Editing an antibody against a Clostridium heme-binding protein

A tryptophan stands at one edge of a helical patch on the target, a heme-binding protein from Clostridium, possibly a single domain of it. The binder is an antibody Fv. All structures and outcomes here come from prediction, and no affinity is measured.

Target: MIDLNENKYLNLKIATHVIEAVQQIANNYGTPVVIAIANEWGTPIAIHFMDEALPASFDIALNKAYTSATVRLSTEEIRELSRDGGELFGINNSNNNKIVSFPGGFTLKINEKVVGGVGVSGGTAKYDNELAFLAKEIYGEVIKWMITQN

Starting binder: VH: QVQLVQSGAEVKKPGSSVKVSCKASGGTLSNSVVSWVRQAPGQGLEWMGGINVILGTANYAQKFQGRVTITADESTSTAYMELSSLRSEDTAVYYCARAEIYGGFQFFPAWTRMDIWGQGTTVTVSS VL: QSALTQPASVSASPGQSITISCTGTSSNELLYVFLSWYQQHPGKAPKLLIFDVNKRPSGVSHRFSGSKSGNTASLTISGLQAEDEADYYCSSLESIRSAVFGTGTKVTVL

Here is the predicted structure of the unmutated complex.
Amino acid sequence: MIDLNENKYLNLKIATHVIEAVQQIANNYGTPVVIAIANEWGTPIAIHFMDEALPASFDIALNKAYTSATVRLSTEEIRELSRDGGELFGINNSNNNKIVSFPGGFTLKINEKVVGGVGVSGGTAKYDNELAFLAKEIYGEVIKWMITQN
Amino acid sequence: QVQLVQSGAEVKKPGSSVKVSCKASGGTLSNSVVSWVRQAPGQGLEWMGGINVILGTANYAQKFQGRVTITADESTSTAYMELSSLRSEDTAVYYCARAEIYGGFQFFPAWTRMDIWGQGTTVTVSS
Amino acid sequence: QSALTQPASVSASPGQSITISCTGTSSNELLYVFLSWYQQHPGKAPKLLIFDVNKRPSGVSHRFSGSKSGNTASLTISGLQAEDEADYYCSSLESIRSAVFGTGTKVTVL
């Protein structure tokens, strides 16, 4: 049962672990953020609102995680596809305006299958995107470890 | 006090392989990452790769991918580095170095926190 | 080629202070917060002086301090002494799975 194995590899404990690692990086850099992880249906699993992060970033981080998980692309890829004249132009108005078309969100994957998404908001677009990328990479290491234990 | 003791100097011919050992004395490697760093004569330090002994996974610098194999044996507290297809430019001193890991989610910063170093192993590849 | 650039050499007289720079070109500068400094005397293994930009291991003199501004980390040696004559290397994460060393700086005490 593939779905039973997916709950083993993306759940509250794993999501919290990834978020705390990213939070430590943000603390050491000195710019607080909101960090969110959602499952493959876009349902939030965990969100950390770092002290003094921008209030607007709560919904933005959630929506980046939702977008990455459900559209199955990073939010920077969606930005490129949604430029004026692009194939996905106007996608940010879809799904009750929950689709984010600017950087800071990445898919979480197992063997190329999207199982969720991570979103980061609170700094510049570049900073948020670099943190979200690291979150994706850290998740990959956790999965690599869990698969090796079998 | 924990010490890392490496195997002795090696003289090798081009095309052969070398396997260098790194044994913890006065402690274990069980909560450690172990890196391998080389230094050619008159040159700087070069990170080759390392192993997370907790996770049992090894990572390699792109330059060495496919030629280097890094392993560890927790029961003997020994790490190994094997470099194959040796060339004259592989002549260098090879160091092992350790970082202890505290807390699972912080293991990745340990790659730059090498606090205990072996004495070095000179490998000479003569053509 | 290393992505961390250091000056090839620095020299000063005893008692003076020197600063060694380490400049990265990595697109992901966030990993730079895990930067370390190593001292290496001729014929000896490197010794960890500074980790996480500015933290000293137990037993390292307070004359050694680290800092960072943007993509440039700095090691400062105050009250320069003869035994400080050595090679100095910075090291940073290249990814969460790997590290890289700087090009190295030879410090000469005049």

Numbering runs sequentially along each chain, with no antibody scheme. Binder residues carry VH or VL; the rest are the target's. Initially, VH CDR-H2 rests on the tryptophan, Trp145, CDR-H3 reaches His17, Gln24, Ile25 and Ile138, CDR-L1 covers Tyr29 and Leu134, and CDR-L3 meets Glu137 and Glu141. Each mutant is compared with the parent, the best design so far, and its edits carry forward only if it does better.

The first mutant takes VH Phe107 to Ile, VH Phe108 to Trp and VL Phe34 to Arg. The old rings respectively graze Glu141, lie against Ile25 and Ile138, and touch Ile25. The predicted outcome for binding is a steep decline. No reliable pose emerges. Extra bulk or charge beside Ile25 may be responsible.

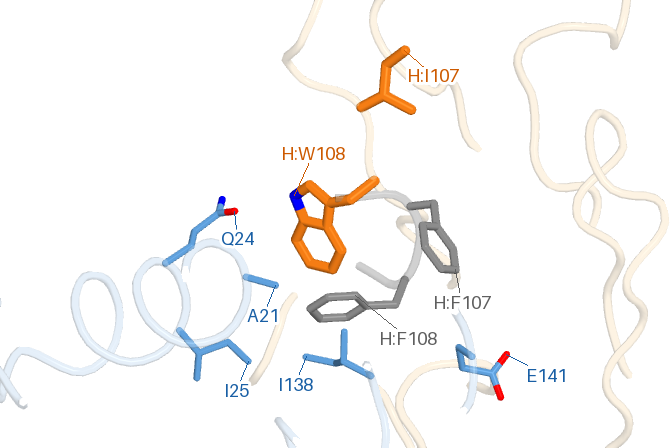
VH Phe108 to Trp and VH Phe107 to Ile, overlaid on the parent's pose near Ile25, Ile138 and Glu141, with old side chains gray, new ones orange and target residues blue. These views use one predicted model apiece and draw its polar contacts as dashes; the description keeps to bonds found in a majority of the models.

Next come VH Thr57 to Ser, away from the target, VH Phe107 to Leu, at the edge of Glu141, and VL Phe34 to Met, on Ile25. With these in the binder, predicted affinity falls. VH Leu107 settles against Glu141, but VL Met34 only brushes Ile25 and Asn28, and VH Gln106 loses its hydrogen bond to Gln24. A flexible methionine may cover Ile25 less well than a ring.

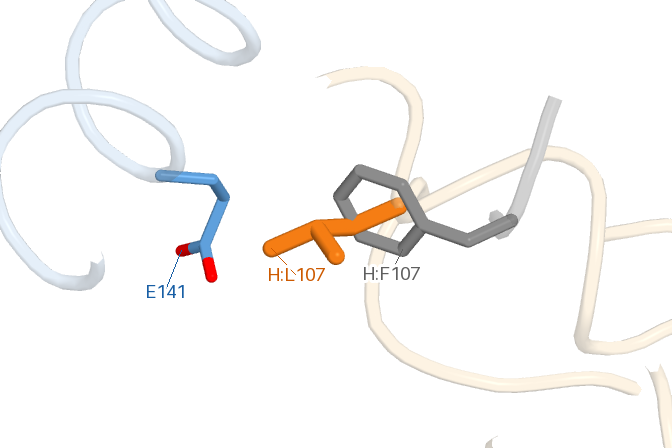
VH Phe107 to Leu beside Glu141.

VH Ile54, skimming Trp145, goes to Leu; VH Phe108, on Ile25 and Ile138, to Val; and VL Leu30 to His. That leucine nestles among Tyr29, Tyr127, Glu130, Leu131 and Leu134. The computed verdict is a large loss. The complex has no dependable pose. Histidine may be too polar for this largely hydrophobic pocket, and valine too short for its site.

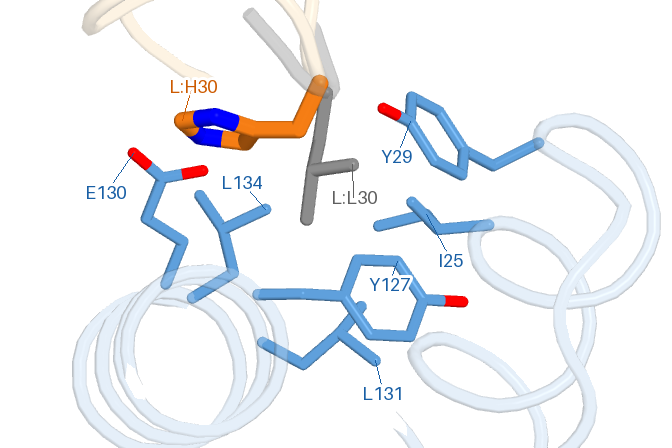
VL Leu30 to His, overlaid on the parent's pose among Tyr29, Tyr127, Leu131 and Leu134.

VH Gly104 to Lys and VH Pro109 to Val alter residues without steady contacts, while VL Arg97 to Lys replaces a salt-bridge partner of Glu137 and Glu141. With these in place, the binder is predicted to outbind the parent, and becomes the new parent. VH Lys104 grazes Trp145, VH Val109 stays clear, and VH Phe108 adds Ala21. VL Lys97 still touches Glu141, but loses both bridges and sits near the like charge of Lys144. These contacts hardly explain the gain; replacing glycine and proline may reshape CDR-H3.

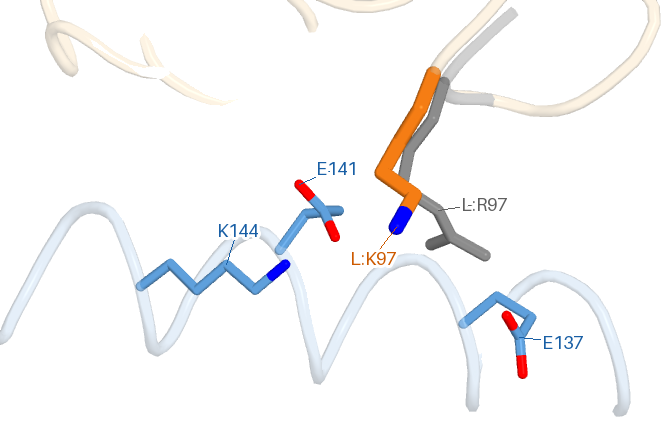
VL Arg97 to Lys near Glu137, Glu141 and Lys144.

VH Phe105, now against His17, Val142, Trp145 and Met146, goes to Asn. VH Phe108, on Ala21, Ile25 and Ile138, goes to Leu, and VL Ile96, on Glu137 and Ile138, to Ser. Carrying these edits, the modelled complex appears far less stable than the parent. VH Asn105 and VL Ser96 make hydrogen bonds with His17 and Glu137, VH Leu108 lies on Leu134 and Ile138, and VL Leu31 leaves Leu134. The new bonds probably cannot repay the lost hydrophobic cover.

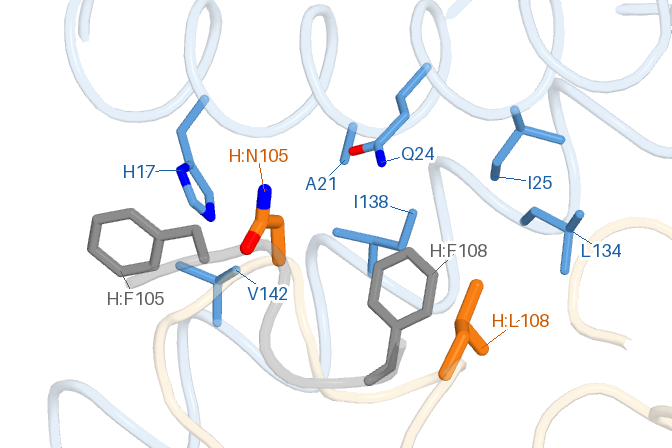
VH Phe105 to Asn and VH Phe108 to Leu, with His17, Ile25, Leu134 and Ile138.

VH Leu55, resting on Trp145, goes to Ile, alongside VH Arg113 to Tyr and VL Asp52 to Asn, both off the interface. The predicted binding call is no change, so the parent stays. VH Ile55 touches Lys144 and Trp145, and the others remain out of contact. Either aliphatic shape seems to suit this edge.

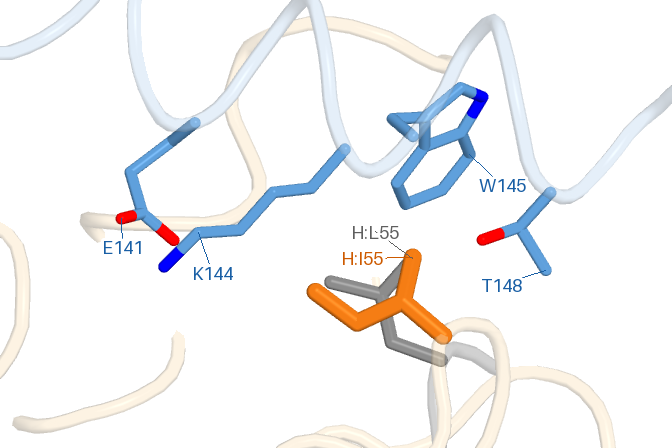
VH Leu55 to Ile beside Lys144 and Trp145.

The next edits are VL Leu30 to Ile in the Tyr29 pocket, VL Phe34 to Gln on Ile25, and VL Lys97 to Arg on Glu141. The expected outcome for binding is a sharp decline. VL Ile30 keeps the pocket contacts and VL Arg97 restores both salt bridges, but VL Gln34 scarcely reaches Ile25, which VH Phe108 also leaves. Uncovering Ile25 is the likeliest cost.

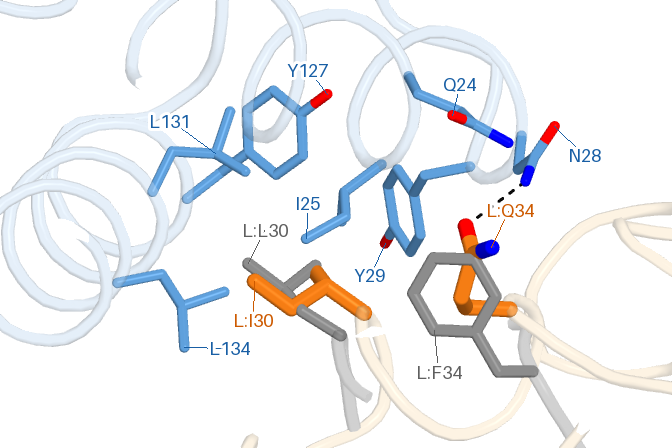
VL Leu30 to Ile and VL Phe34 to Gln, with Ile25, Tyr29 and Leu134.

VH Ile54, now against Trp145, goes to Thr, the pocket residue VL Leu30 to Arg, and VL Phe34, on Ile25, to Leu. Put together, these edits send predicted affinity far down. The pose shifts: VL Arg30 has no steady contact, VL Leu34 just grazes Asn28, VH Thr54 brushes Gln149, and VL Glu29 loses Tyr29. The pocket probably cannot bury a charge.

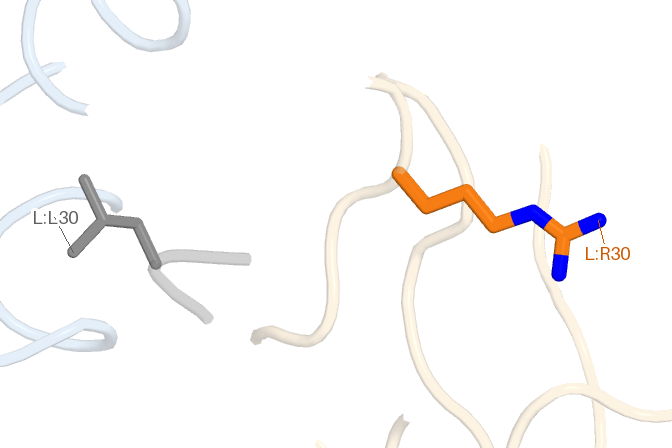
VL Leu30 to Arg, with the old binder overlaid on the new pose and no target residue close enough to draw.

VH Phe108, on Ala21, Ile25 and Ile138, goes to Leu; VL Val33, on Asn28 and Tyr29, to Ile; and VL Lys97, on Glu141 near Lys144, to Arg. The computed verdict is a gain, making this the parent. VH Leu108 keeps only Ile138, while VL Ile33 touches Ile25 and Tyr29, and VL Arg97 bridges both glutamates. VH Tyr102 arrives on Gln24 and Ile25, though VH Ile54 loosens from Trp145 and VL Glu29 from Tyr29. VH Leu108 and VL Arg97 each appeared in a poorer mutant, so the benefit may depend on their neighbours covering Ile25.

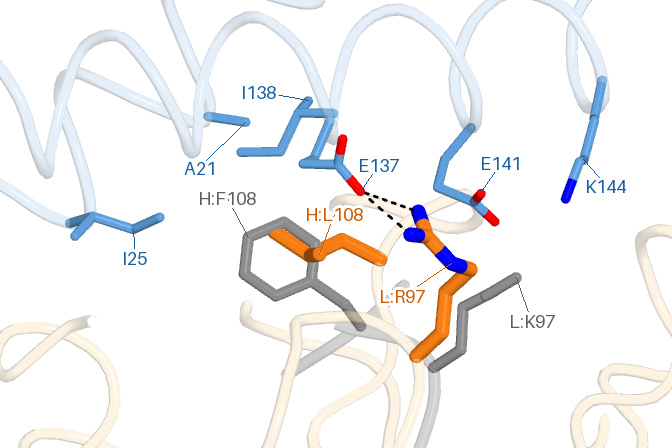
VH Phe108 to Leu and VL Lys97 to Arg, with Ile25, Glu137, Ile138 and Glu141.

In this parent, VH Phe105 lies on Glu20, Ala21 and Gln24, and VH Phe107 spans His17, Ala21, Ile138, Glu141, Val142 and Trp145. The edits are VH Phe105 to Trp, VH Phe107 to Tyr and, in the pocket, VL Leu30 to Ile. With them, the binder is predicted to underperform the parent. VL Ile30 holds its contacts, but VH Trp105 drops Glu20, VH Tyr107 retains only Trp145, and VH Tyr102 leaves Gln24 and Ile25. The added hydroxyl may fit poorly between the helices.

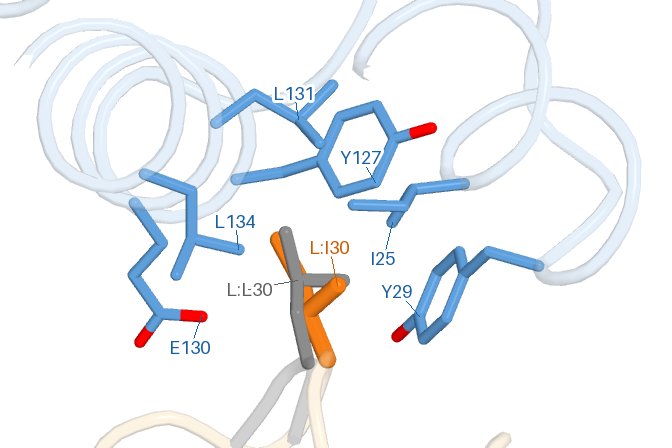
VL Leu30 to Ile among Tyr29, Tyr127, Leu131 and Leu134.

VL Ser27, grazing Glu130, goes to Lys, as does VL Asn28, which hydrogen-bonds to that residue's backbone; the pocket's VL Leu30 goes to Ile. The modelled complex appears as stable as the parent, which stays. Both lysines merely brush Glu130. VL Ile30 keeps the pocket, adds Ile25 and makes a backbone hydrogen bond with Glu130. Isoleucine therefore seems tolerated, pointing to companion edits in its earlier losses.

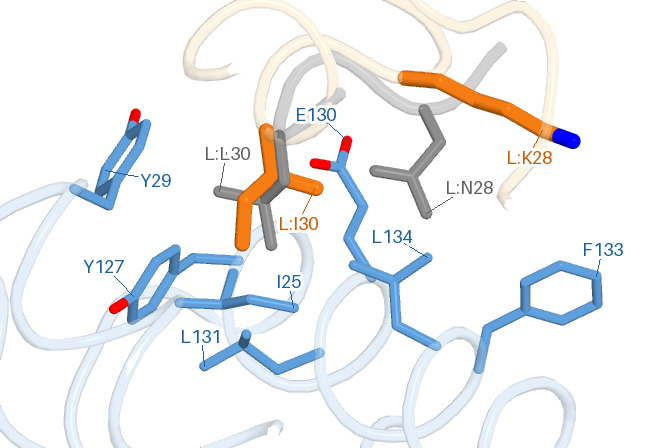
VL Leu30 to Ile and VL Asn28 to Lys, with Ile25, Tyr29 and Glu130.

VH Tyr102, which covers Ile25 and hydrogen-bonds to Asn28 and the Gln24 backbone, goes to Asn. VH Phe107, between the helices, goes to Leu, and VL Asn28, on Glu130, to Tyr. The predicted binding call is a heavy loss. No convincing pose forms, plausibly because two well-connected rings disappear together.

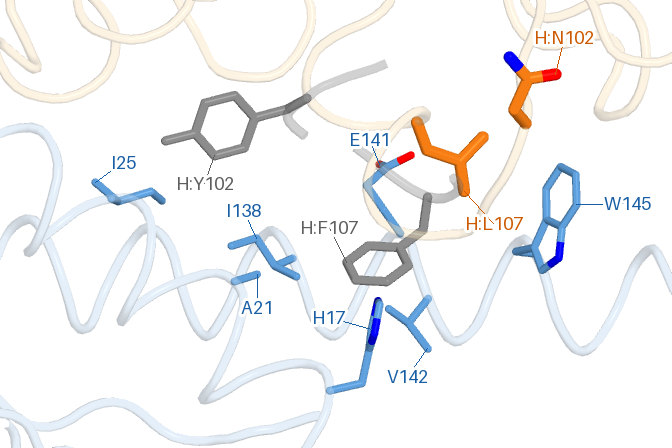
VH Phe107 to Leu and VH Tyr102 to Asn, with Ala21, Ile25, Ile138 and Trp145.

VH Ile54, skimming Trp145 and Thr148, goes to Thr; VH Phe107, spanning His17 to Trp145, to Val; and VL Arg97, bridging Glu137 and Glu141, to Gln. The expected outcome for binding is a severe decline. The pose is unresolved. Valine probably leaves the ring's space unfilled, and glutamine cannot form salt bridges.

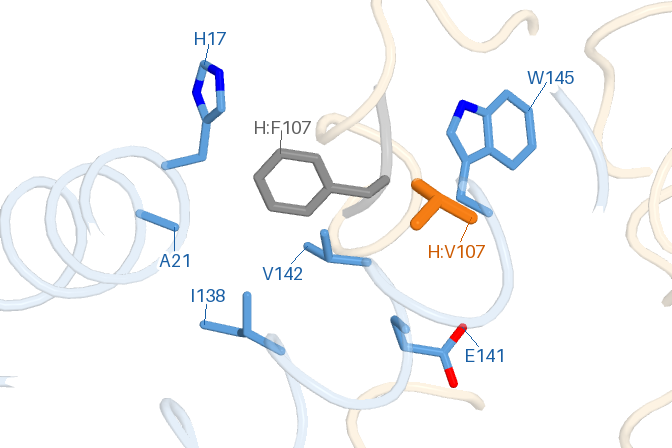
VH Phe107 to Val among His17, Ala21, Ile138, Val142 and Trp145.

VH Ile54, at the fringe of Trp145, goes to Leu; VH Tyr102, on Gln24, Ile25 and Asn28, to Arg; and VL Asn28, bonded to Glu130, to Phe. With these introduced, predicted affinity drops. VH Leu54 gains firmer contact with Trp145, and VL Phe28 trades the hydrogen bond for contact with Phe133. VH Arg102 finds no steady partner, and VH Phe107 loses Val142. Packing at the rim apparently cannot offset those losses.

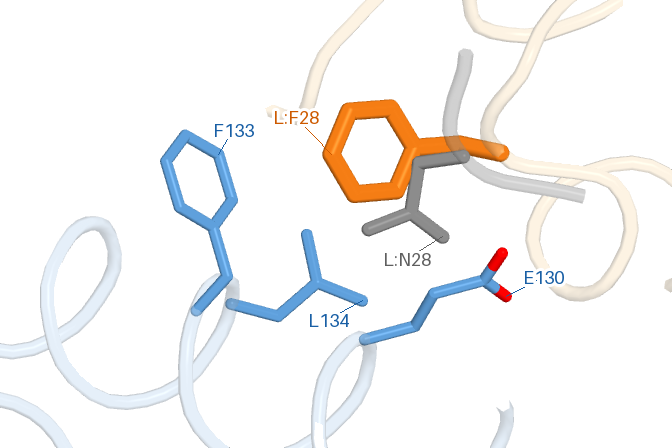
VL Asn28 to Phe beside Glu130, Phe133 and Leu134.

VH Thr57, grazing Lys144, goes to Glu; VH Leu108, on Ile138, to Arg; and the pocket's VL Leu30 to Asn. The computed verdict is a major loss. No trustworthy pose results. Two hydrophobic contacts receive charged or polar replacements, and either could be responsible.

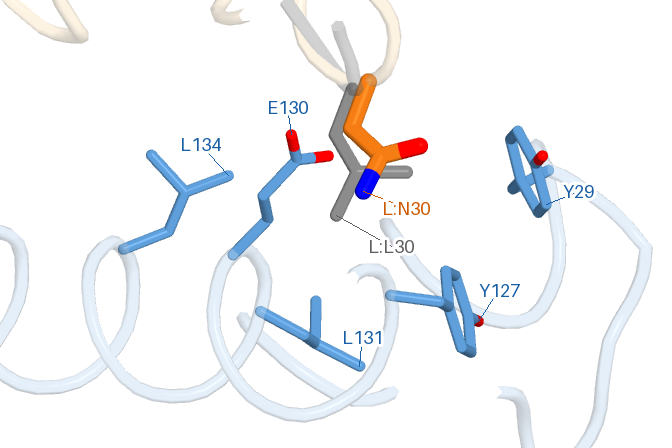
VL Leu30 to Asn, overlaid on the parent's pose among Tyr29, Tyr127, Leu131 and Leu134.

VH Phe105, on Glu20, Ala21 and Gln24, goes to Tyr; VL Ile33, on Ile25 and Tyr29, to Trp; and VL Arg97, bridging the glutamates, to Lys. So edited, the binder is predicted to fall far short of the parent. VH Tyr105 hydrogen-bonds to Glu20, but VL Trp33 trades Ile25 for Asn28, VH Tyr102 leaves Gln24 and Ile25, and VL Lys97 loses the bridges. Since that lysine also featured in an improved mutant, exposure of Ile25 is the stronger suspect.

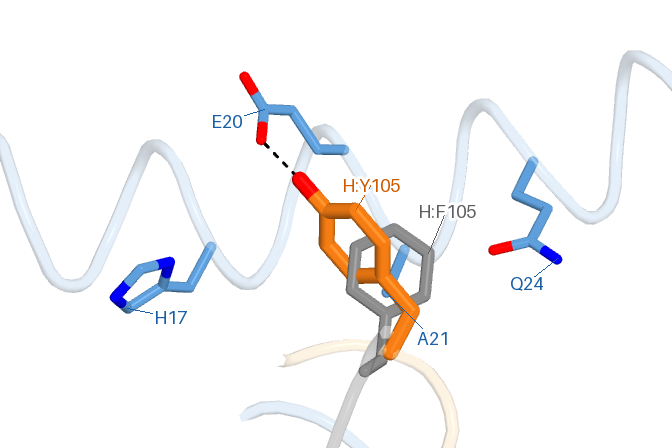
VH Phe105 to Tyr near Glu20, Ala21 and Gln24.

The best design is the ninth mutant, predicted to bind far better than the start. It carries VH Gly104 to Lys, VH Phe108 to Leu, VH Pro109 to Val and VL Val33 to Ile, with VL Arg97 restored.

Final binder: VH: QVQLVQSGAEVKKPGSSVKVSCKASGGTLSNSVVSWVRQAPGQGLEWMGGINVILGTANYAQKFQGRVTITADESTSTAYMELSSLRSEDTAVYYCARAEIYGKFQFLVAWTRMDIWGQGTTVTVSS VL: QSALTQPASVSASPGQSITISCTGTSSNELLYIFLSWYQQHPGKAPKLLIFDVNKRPSGVSHRFSGSKSGNTASLTISGLQAEDEADYYCSSLESIRSAVFGTGTKVTVL

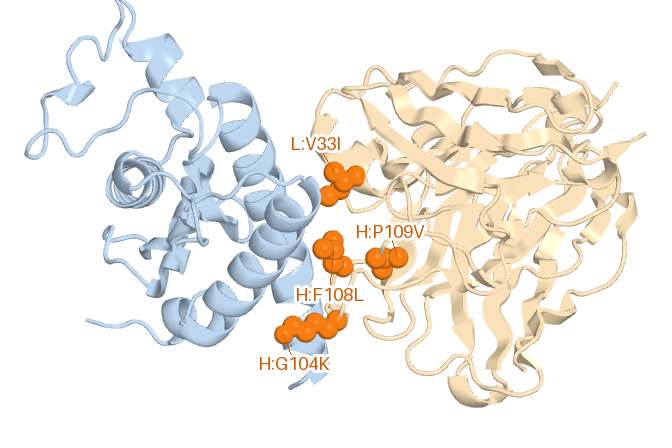
The final complex, with the target pale blue, the binder pale orange and side chains that differ from the start as orange spheres.

Because the edits come in groups, preferences at single positions remain inferences. The predictions favor hydrophobic cover across the helices: Leu or Ile at VL 30 in the Tyr29 pocket, Ile at VL 33, Phe at VL 34 and Tyr at VH 102 around Ile25, and Leu at VH 108 and Ile at VL 96 on Ile138. They favor Phe at VH 105 by Ala21 and at VH 107 between His17 and Trp145, an aliphatic residue at VH 55 on Trp145 and, less firmly, Arg at VL 97 facing Glu137 and Glu141. They disfavor polar or charged replacements at the hydrophobic contacts, tryptophan crowded around Ile25, and giving up broad packing for an isolated hydrogen bond.